# An antibody Fv against a putative pterin-4-alpha-carbinolamine dehydratase

The binder covers a short helix of the target, the loops on either side and the nearby N-terminus, a surface that mixes leucines and prolines with polar side chains. The target is a putative pterin-4-alpha-carbinolamine dehydratase from Rhodanobacteraceae. All structures and binding outcomes here come from prediction, not measurement.

Target sequence: MTLTELARLHCQSRHGSPPLGSLQAQELLALLPGWNLADGGRALQRRLDFPDFQRTLGFINAVGYIANQQDHHPDLQAAYGFCELTWTTHDTGGLSLNDFICAARCQALIDG

Starting design: VH: EVQLVQSGAEVKKPGASVKVSCKASGYDFTRNVMHWVRQAPGQGLEWMGRIILGDGDTNYAQKFQGRVTMTRDTSISTAYMELSRLRSDDTAVYYCARLLLGYWGQGTLVTVSS VL: QSVLTQPPSVSEAPRQRVTISCSGSSSNIDNVLFHWYQQLPGKAPKLLIYYDNNRWAGVSDRFSGSKSGTSASLAISGLQSEDEADYYCAADILDEDITVFGGGTKLTVL

Predicted starting complex, target first:
Amino acid sequence: MTLTELARLHCQSRHGSPPLGSLQAQELLALLPGWNLADGGRALQRRLDFPDFQRTLGFINAVGYIANQQDHHPDLQAAYGFCELTWTTHDTGGLSLNDFICAARCQALIDG
Amino acid sequence: EVQLVQSGAEVKKPGASVKVSCKASGYDFTRNVMHWVRQAPGQGLEWMGRIILGDGDTNYAQKFQGRVTMTRDTSISTAYMELSRLRSDDTAVYYCARLLLGYWGQGTLVTVSS
Amino acid sequence: QSVLTQPPSVSEAPRQRVTISCSGSSSNIDNVLFHWYQQLPGKAPKLLIYYDNNRWAGVSDRFSGSKSGTSASLAISGLQSEDEADYYCAADILDEDITVFGGGTKLTVL
Repeated sequence: MTLTELARLHCQSRHGSPPLGSLQAQELLALLPGWNLADGGRALQRRLDFPDFQRTLGFINAVGYIANQQDHHPDLQAAYGFCELTWTTHDTGGLSLNDFICAARCQALIDG
Repeated sequence: EVQLVQSGAEVKKPGASVKVSCKASGYDFTRNVMHWVRQAPGQGLEWMGRIILGDGDTNYAQKFQGRVTMTRDTSISTAYMELSRLRSDDTAVYYCARLLLGYWGQGTLVTVSS
Repeated sequence: QSVLTQPPSVSEAPRQRVTISCSGSSSNIDNVLFHWYQQLPGKAPKLLIYYDNNRWAGVSDRFSGSKSGTSASLAISGLQSEDEADYYCAADILDEDITVFGGGTKLTVL
């Protein structure tokens, strides 16, 4: 499986599901260069730097489109020249495949 | 493309040890988990354990606990599986595999005979 | 240790559909993720289905996976002669941080 193939998957409801274990998260992390585990393995995080605020906001808007389309939303922190994305699945209390799908879709924006 | 290239076939006597290598080529060796799986002739697949290649953390199947050691050398992108106190029923093809056991090495035949 | 039970063999005619079952038989089976592998003679296993029902890259949509309680199923529709192989289920046992394989099922296409 490639990054592109992961990005083509669709988020699904994870209500009542347990979170992915640290092994499963580490396995999927191999597909996402530049992304790291955070919050004791309960979150998936990426910081991106941009040359100006216009490009930072442009990226944030594109992420917002993905999040709304997938009905799965990140925590965002941003300033003039950076955006930090944090994905987690509150229904599970940790990570789900949804977090990796959304990270892959965001990575496709970065690569594209 | 990720490739896993294993060391060549080995013939061992009972009581000896064997160390099989698995060289990864491609990207992100330390971001990966490496699994080791064996298959005796005419038999099914048997999971032996895994190593997290970044920090060297291991977990082994209970059957192999105390006989198997999994290590890696990150400078040459190579994982190792060592099985000690070999018996004739350890004769098998030994595989390394990564990414959900989605990518497999070519296998290493280890024959244990007296 | 957890055990996964598969039928030793199944057979079906070309263009038909077959299912292969995989049943857990141990405590701690509540938190498992199932996978399915195909092994052609003399070849390394090939991943078909991961995390219960997701197809691996390049796998035909004739293959599908499902999970019910402590059991999993692999379905193969439109059977072709090249589907004749050994099929293994596997489970990640999340509470124990291990993986286990079923005993395998030999599929014959008659």

H: and L: mark the binder's heavy and light chains, each numbered sequentially, and unprefixed residues belong to the target. Each variant is compared with the baseline, the best design so far. Changes come in pairs, so explanations are inferences.

## Around the helix and its flanking loops

Q: What follows from changing H:arginine 31 to isoleucine and L:asparagine 54 to isoleucine?

A: The variant ranks far lower, with no reliable bound structure. H:Arg31 hydrogen-bonds to the target backbone at Leu29, Leu32 and Trp35, which an isoleucine side chain cannot do. L:Asn54 only grazes Leu9 and Leu97, making the arginine the likelier cause.

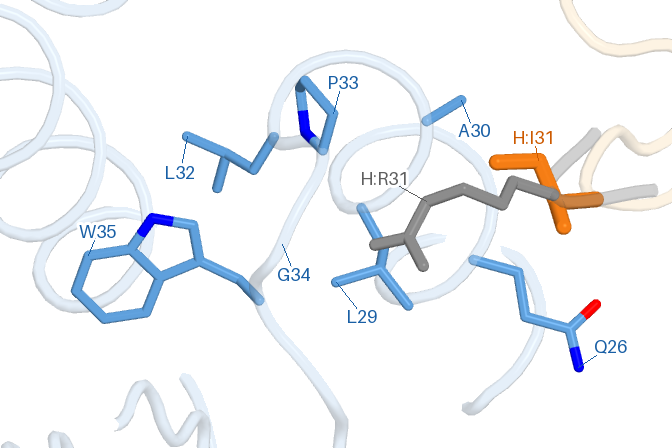
H:Arginine 31 to isoleucine near Leu29, Leu32 and Trp35, with the old side chain gray, the new one orange and target residues blue. Dashes in these pictures mark polar contacts in a single prediction; the text goes by what most predictions agree on, which may be fewer bonds.

Q: How do H:histidine 35 to asparagine and L:leucine 94 to alanine fare?

A: Predicted binding is about unchanged. The hydrogen bond from H:His35 to Glu27 disappears, as does the packing of L:Leu94 against Gln24. New packing from H:Leu99 to Glu27 and L:Asp92 to Gln24 may compensate.

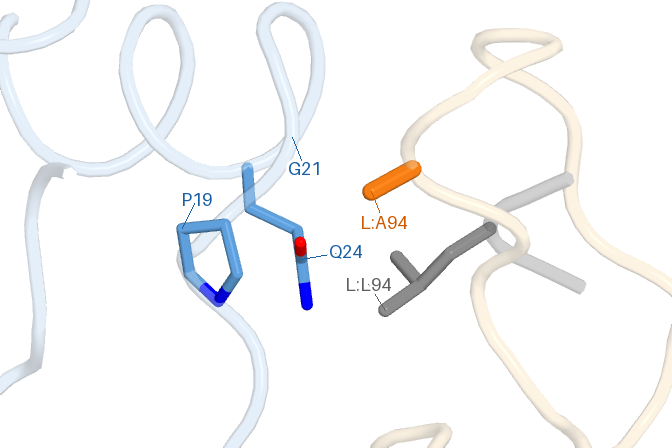
L:Leucine 94 to alanine beside Pro19, Gly21 and Gln24.

Q: What about H:aspartate 28 to asparagine with H:valine 33 to phenylalanine?

A: This is predicted to impair binding severely, and no dependable pose emerges. H:Asp28 merely brushes Pro33, whereas H:Val33 sits against Leu23, Gln26 and Glu27. An aromatic ring may be too large for that space on the helix.

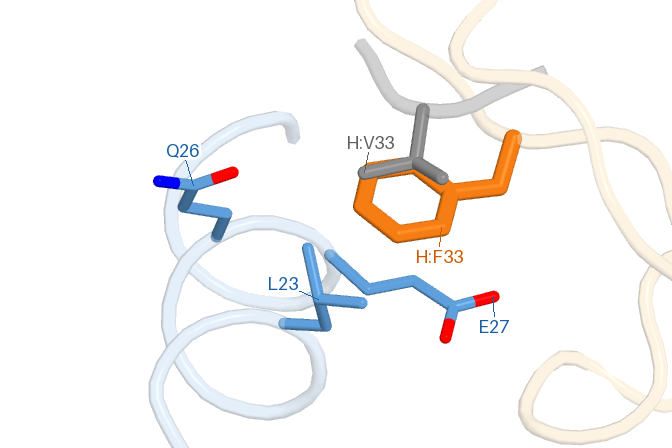
H:Valine 33 to phenylalanine beside Leu23, Gln26 and Glu27.

Q: Where do H:arginine 31 to lysine and L:asparagine 31 to arginine leave the design?

A: It ranks about level. The lysine only skims Gln26 and Ala30, without arginine's hydrogen bonds, while L:Arg31 keeps the contact with Pro18. Those bonds are evidently dispensable here. Positive charge or a long, flexible side chain may be what lysine preserves and isoleucine lacks.

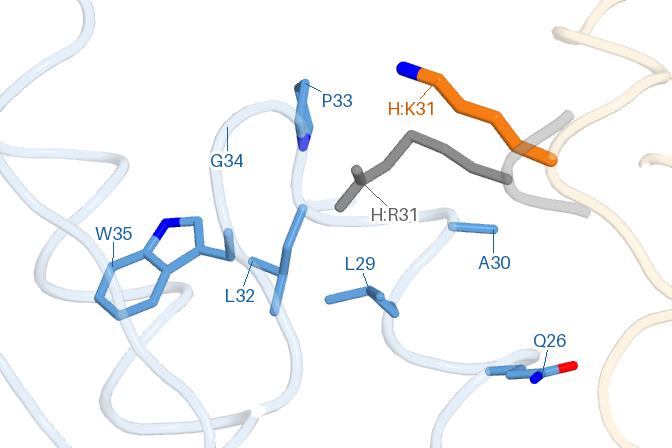
H:Arginine 31 to lysine near Gln26, Ala30 and Leu32.

Q: What comes of H:isoleucine 52 to tyrosine and L:asparagine 31 to aspartate?

A: The pair is predicted to improve binding, and both changes enter the baseline. The new residues keep their predecessors' partners, Gln26 and Pro18 respectively, and L:Asp92 gains packing against Gln24. Tyrosine may offer Gln26 a broader face, but neither change can be credited alone.

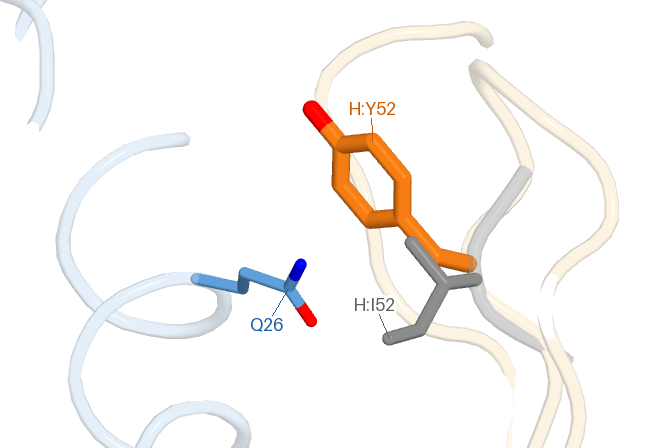
H:Isoleucine 52 to tyrosine beside Gln26.

## CDR-H3, Glu27 and the N-terminus

Q: What is the effect of H:leucine 99 to arginine with H:leucine 101 to isoleucine?

A: The variant ranks much lower. The arginine forms a salt bridge with Glu27, but leucine's packing against Leu31 goes, along with the backbone hydrogen bonds from H:Leu99 and H:Leu100 to Glu27. H:Tyr103 also loses its bond to Met1, while H:Ile101 makes only faint contact. The charge pair seems a poor trade for the loop's original fit.

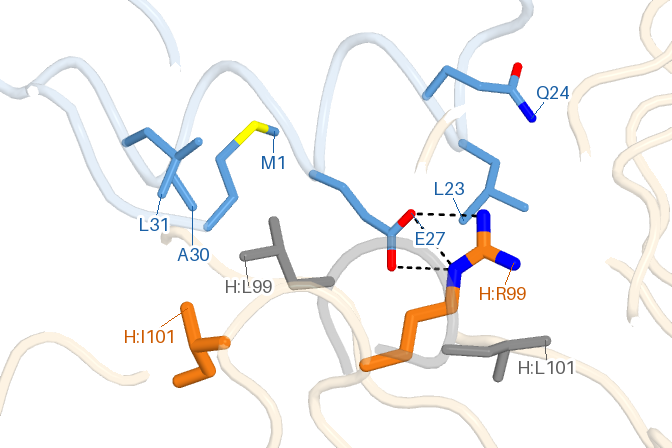
H:Leucine 99 to arginine and H:leucine 101 to isoleucine near Met1, Glu27 and Leu31.

Q: How does the design respond to H:leucine 100 to tryptophan and L:tryptophan 56 to arginine?

A: Predicted binding is sharply impaired. H:Trp100 spreads across Gln24, Glu27 and Leu28, yet both it and H:Leu99 lack the earlier backbone bonds to Glu27. L:Arg56 hardly reaches Met1, which the old ring lay against. Crowding at the helix and lost nonpolar cover for methionine could both contribute.

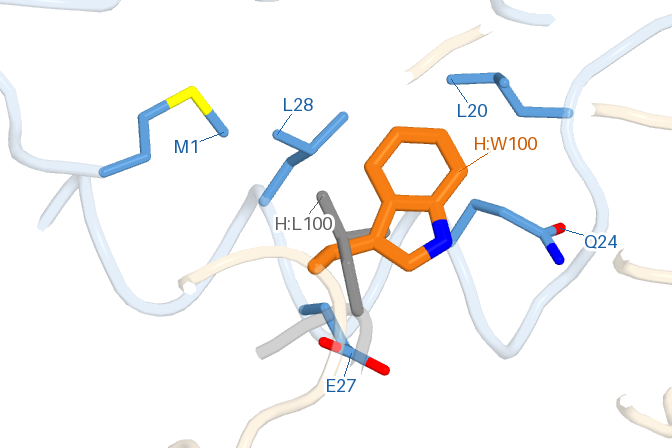
H:Leucine 100 to tryptophan beside Gln24, Glu27 and Leu28.

## The light chain and the Pro18 loop

Q: What happens with H:asparagine 32 to serine and L:leucine 94 to glutamine?

A: The design falls far down the ranking. H:Ser32 grazes Ala30 just as asparagine does. L:Gln94 gives up leucine's packing against Pro18 and Gln24, instead meeting Gly21 and hydrogen-bonding to the Pro19 backbone. A polar amide may suit this spot poorly, though lost packing alone is an incomplete explanation, since alanine is tolerated in an earlier variant.

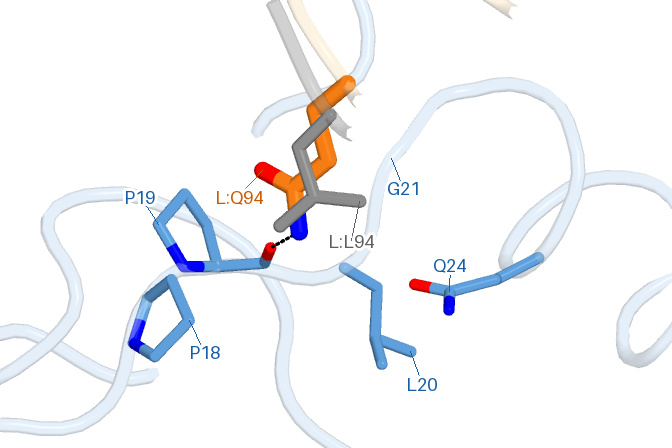
L:Leucine 94 to glutamine among Pro18, Pro19, Gly21 and Gln24.

Q: And L:asparagine 53 to aspartate with L:leucine 94 to phenylalanine?

A: These are predicted to impair binding greatly. L:Asp53 loses a faint contact with Gln12, and L:Phe94 meets Pro18 and Leu20 but leaves Gln24. In the heavy chain, H:Leu99 loses its hold on Glu27 and Leu31, suggesting that the bulky ring may shift the binder.

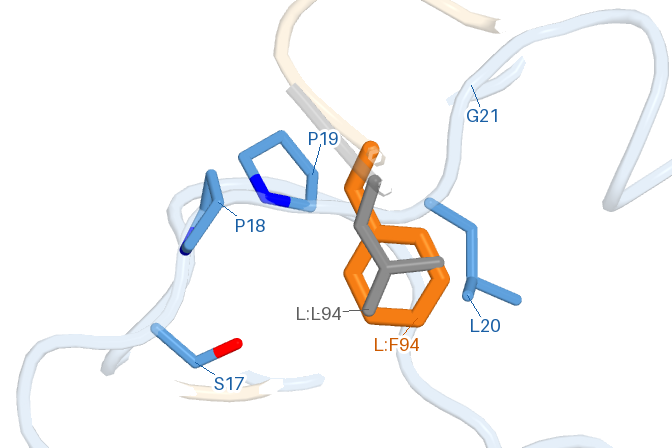
L:Leucine 94 to phenylalanine near Pro18 and Leu20, with the old binder overlaid on the new pose.

## The heavy chain along the helix

Q: How do H:valine 33 to isoleucine and L:isoleucine 98 to threonine compare with the baseline?

A: The variant ranks higher and becomes the baseline, carrying both changes forward. H:Ile33 keeps Leu23, Gln26 and Glu27 as partners, and its extra carbon may fill space that phenylalanine would overfill. H:Arg31 trades its Trp35 bond for one to the Ala30 backbone and now lies against Ala30 and Pro33. L:98 has no lasting target contact in either form, though an indirect contribution is possible.

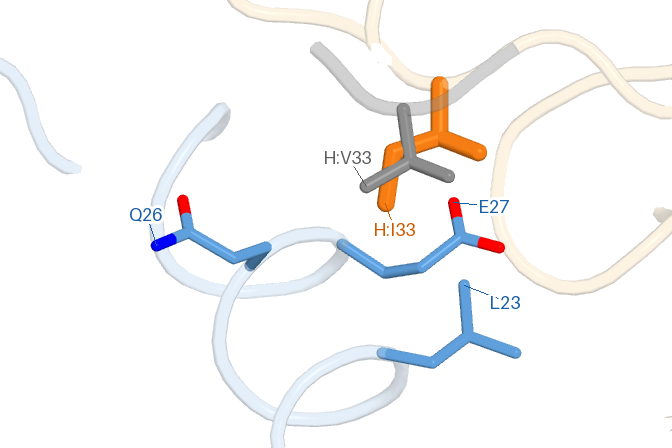
H:Valine 33 to isoleucine beside Leu23, Gln26 and Glu27.

Q: What results from H:leucine 100 to arginine and L:valine 32 to serine?

A: The ranking drops steeply, and the complex cannot be modelled with confidence. L:Val32 has only marginal contact with Pro18. H:Leu100 bonds to Glu27 through its backbone, so a long, charged side chain may disrupt the fit despite the acid nearby.

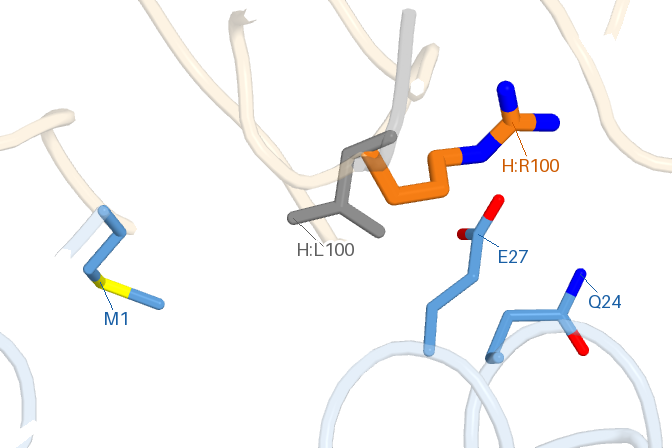
H:Leucine 100 to arginine near Met1, Gln24 and Glu27.

Q: What do H:arginine 98 to methionine and H:leucine 100 to valine do?

A: They are predicted to impair binding heavily. H:Val100 retains the backbone bond to Glu27 and packs against Glu27 and Leu28, and H:Met98 just brushes Glu27. However, H:Leu99 leaves Met1, and H:Arg31 loses its Ala30 bond and Pro33 packing. H:Arg98 has no steady target contact, but it may support the loop's shape.

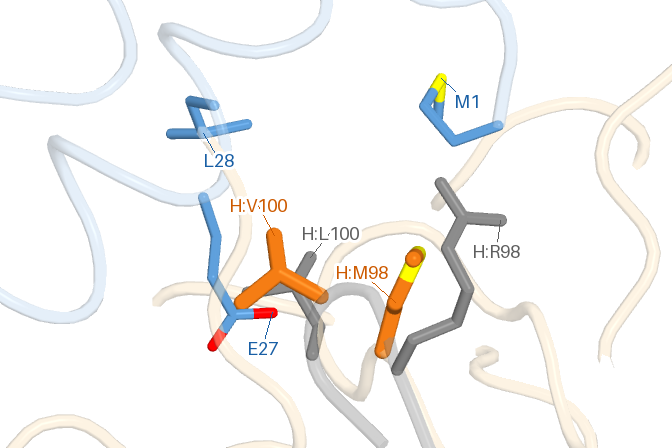
H:Leucine 100 to valine and H:arginine 98 to methionine near Met1, Glu27 and Leu28.

## Aromatic positions around the site

Q: How does H:tyrosine 52 to phenylalanine fare alongside L:valine 32 to threonine?

A: The rank barely moves, and the baseline stays. Phenylalanine keeps the packing against Gln26 but drops a hydrogen bond that tyrosine makes to Ser22 in this baseline, so the hydroxyl appears optional. L:Thr32 still grazes Pro18, which gains a contact from L:Leu33.

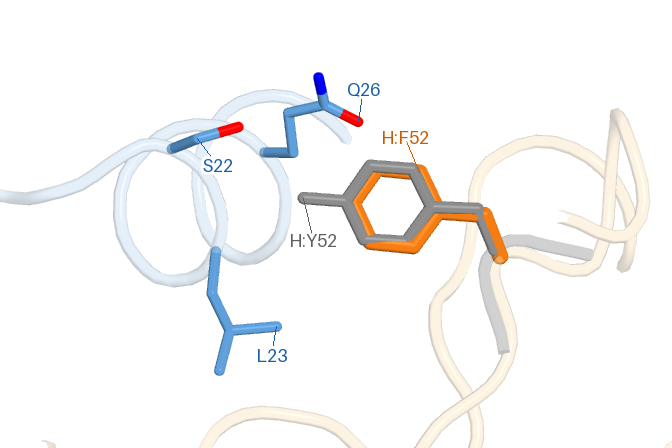
H:Tyrosine 52 to phenylalanine beside Ser22, Leu23 and Gln26.

Q: What follows L:aspartate 31 to glycine with L:tyrosine 50 to histidine?

A: Predicted binding suffers badly. Glycine scarcely reaches Pro18, and the smaller, more polar histidine leaves Met1 and only skims Leu9. H:Arg31 also loses bonds to Leu29 and Ala30. Thinning these light-chain contacts may unsettle the wider interface.

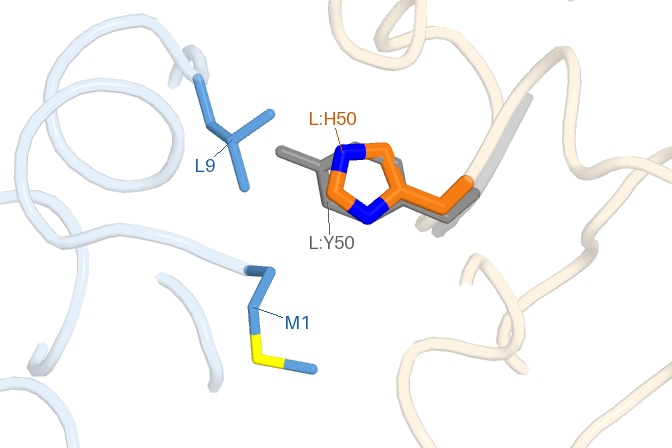
L:Tyrosine 50 to histidine near Met1 and Leu9, with the old binder overlaid on the new pose.

Q: What about H:leucine 100 to histidine and H:tyrosine 103 to tryptophan?

A: This variant ranks far lower. Histidine bonds to Glu27 through its side chain in place of the backbone bond, and tryptophan packs against Met1 without tyrosine's hydrogen bond. H:Leu99 leaves Met1 and H:Arg31 slips from Pro33. The original geometry may matter more than the added packing.

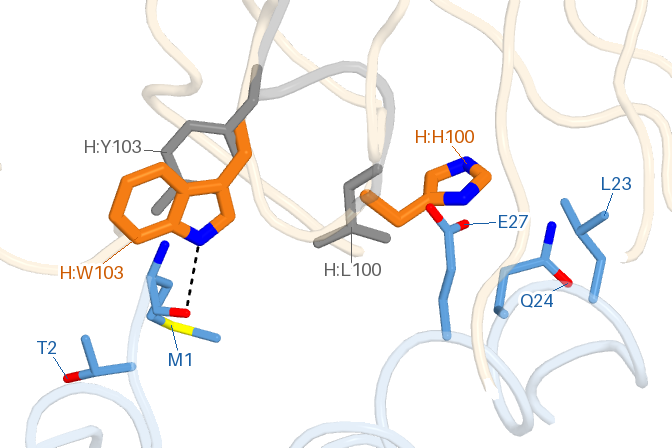
H:Leucine 100 to histidine and H:tyrosine 103 to tryptophan near Met1, Gln24 and Glu27.

## What the target asks of a binder

The best design combines H:Ile33, H:Tyr52, L:Asp31 and L:Thr98. It ranks above the start, and its predicted interface is confident.

Final design: VH: EVQLVQSGAEVKKPGASVKVSCKASGYDFTRNIMHWVRQAPGQGLEWMGRIYLGDGDTNYAQKFQGRVTMTRDTSISTAYMELSRLRSDDTAVYYCARLLLGYWGQGTLVTVSS VL: QSVLTQPPSVSEAPRQRVTISCSGSSSNIDDVLFHWYQQLPGKAPKLLIYYDNNRWAGVSDRFSGSKSGTSASLAISGLQSEDEADYYCAADILDEDTTVFGGGTKLTVL

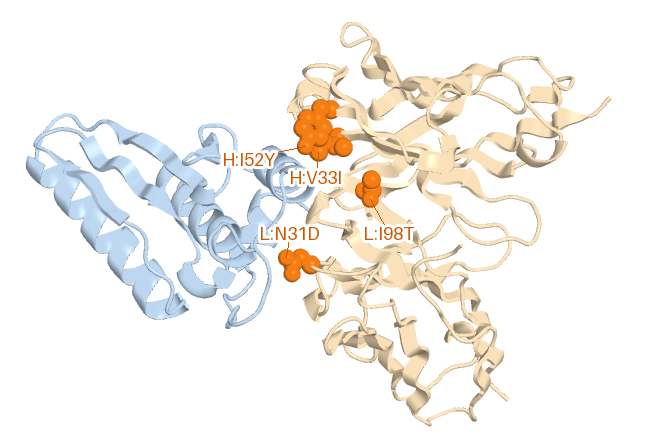
The final complex, with the target pale blue, the binder pale orange and side chains that differ from the start as orange spheres.

On the helix, the predictions favor a compact, branched nonpolar residue at H:33 against Leu23, Gln26 and Glu27, and an aromatic ring at H:52 against Gln26. At the helix's end, H:31 suits arginine and tolerates lysine. They also favor leucines at H:99 and H:100, whose backbones bond to Glu27. Every variant replacing either ranks far lower, although each carries a second change.

Met1 is best served by the existing aromatics L:Tyr50, L:Trp56 and H:Tyr103. Beside Pro18, the predictions favor a side chain that reaches the proline from L:31, and leucine or alanine at L:94.

They discourage phenylalanine at H:33, isoleucine at H:31, glycine at L:31, glutamine or phenylalanine at L:94, and arginine at H:99 or H:100. On this surface, a new salt bridge or extra packing does not appear to repay disturbing the fit along the helix.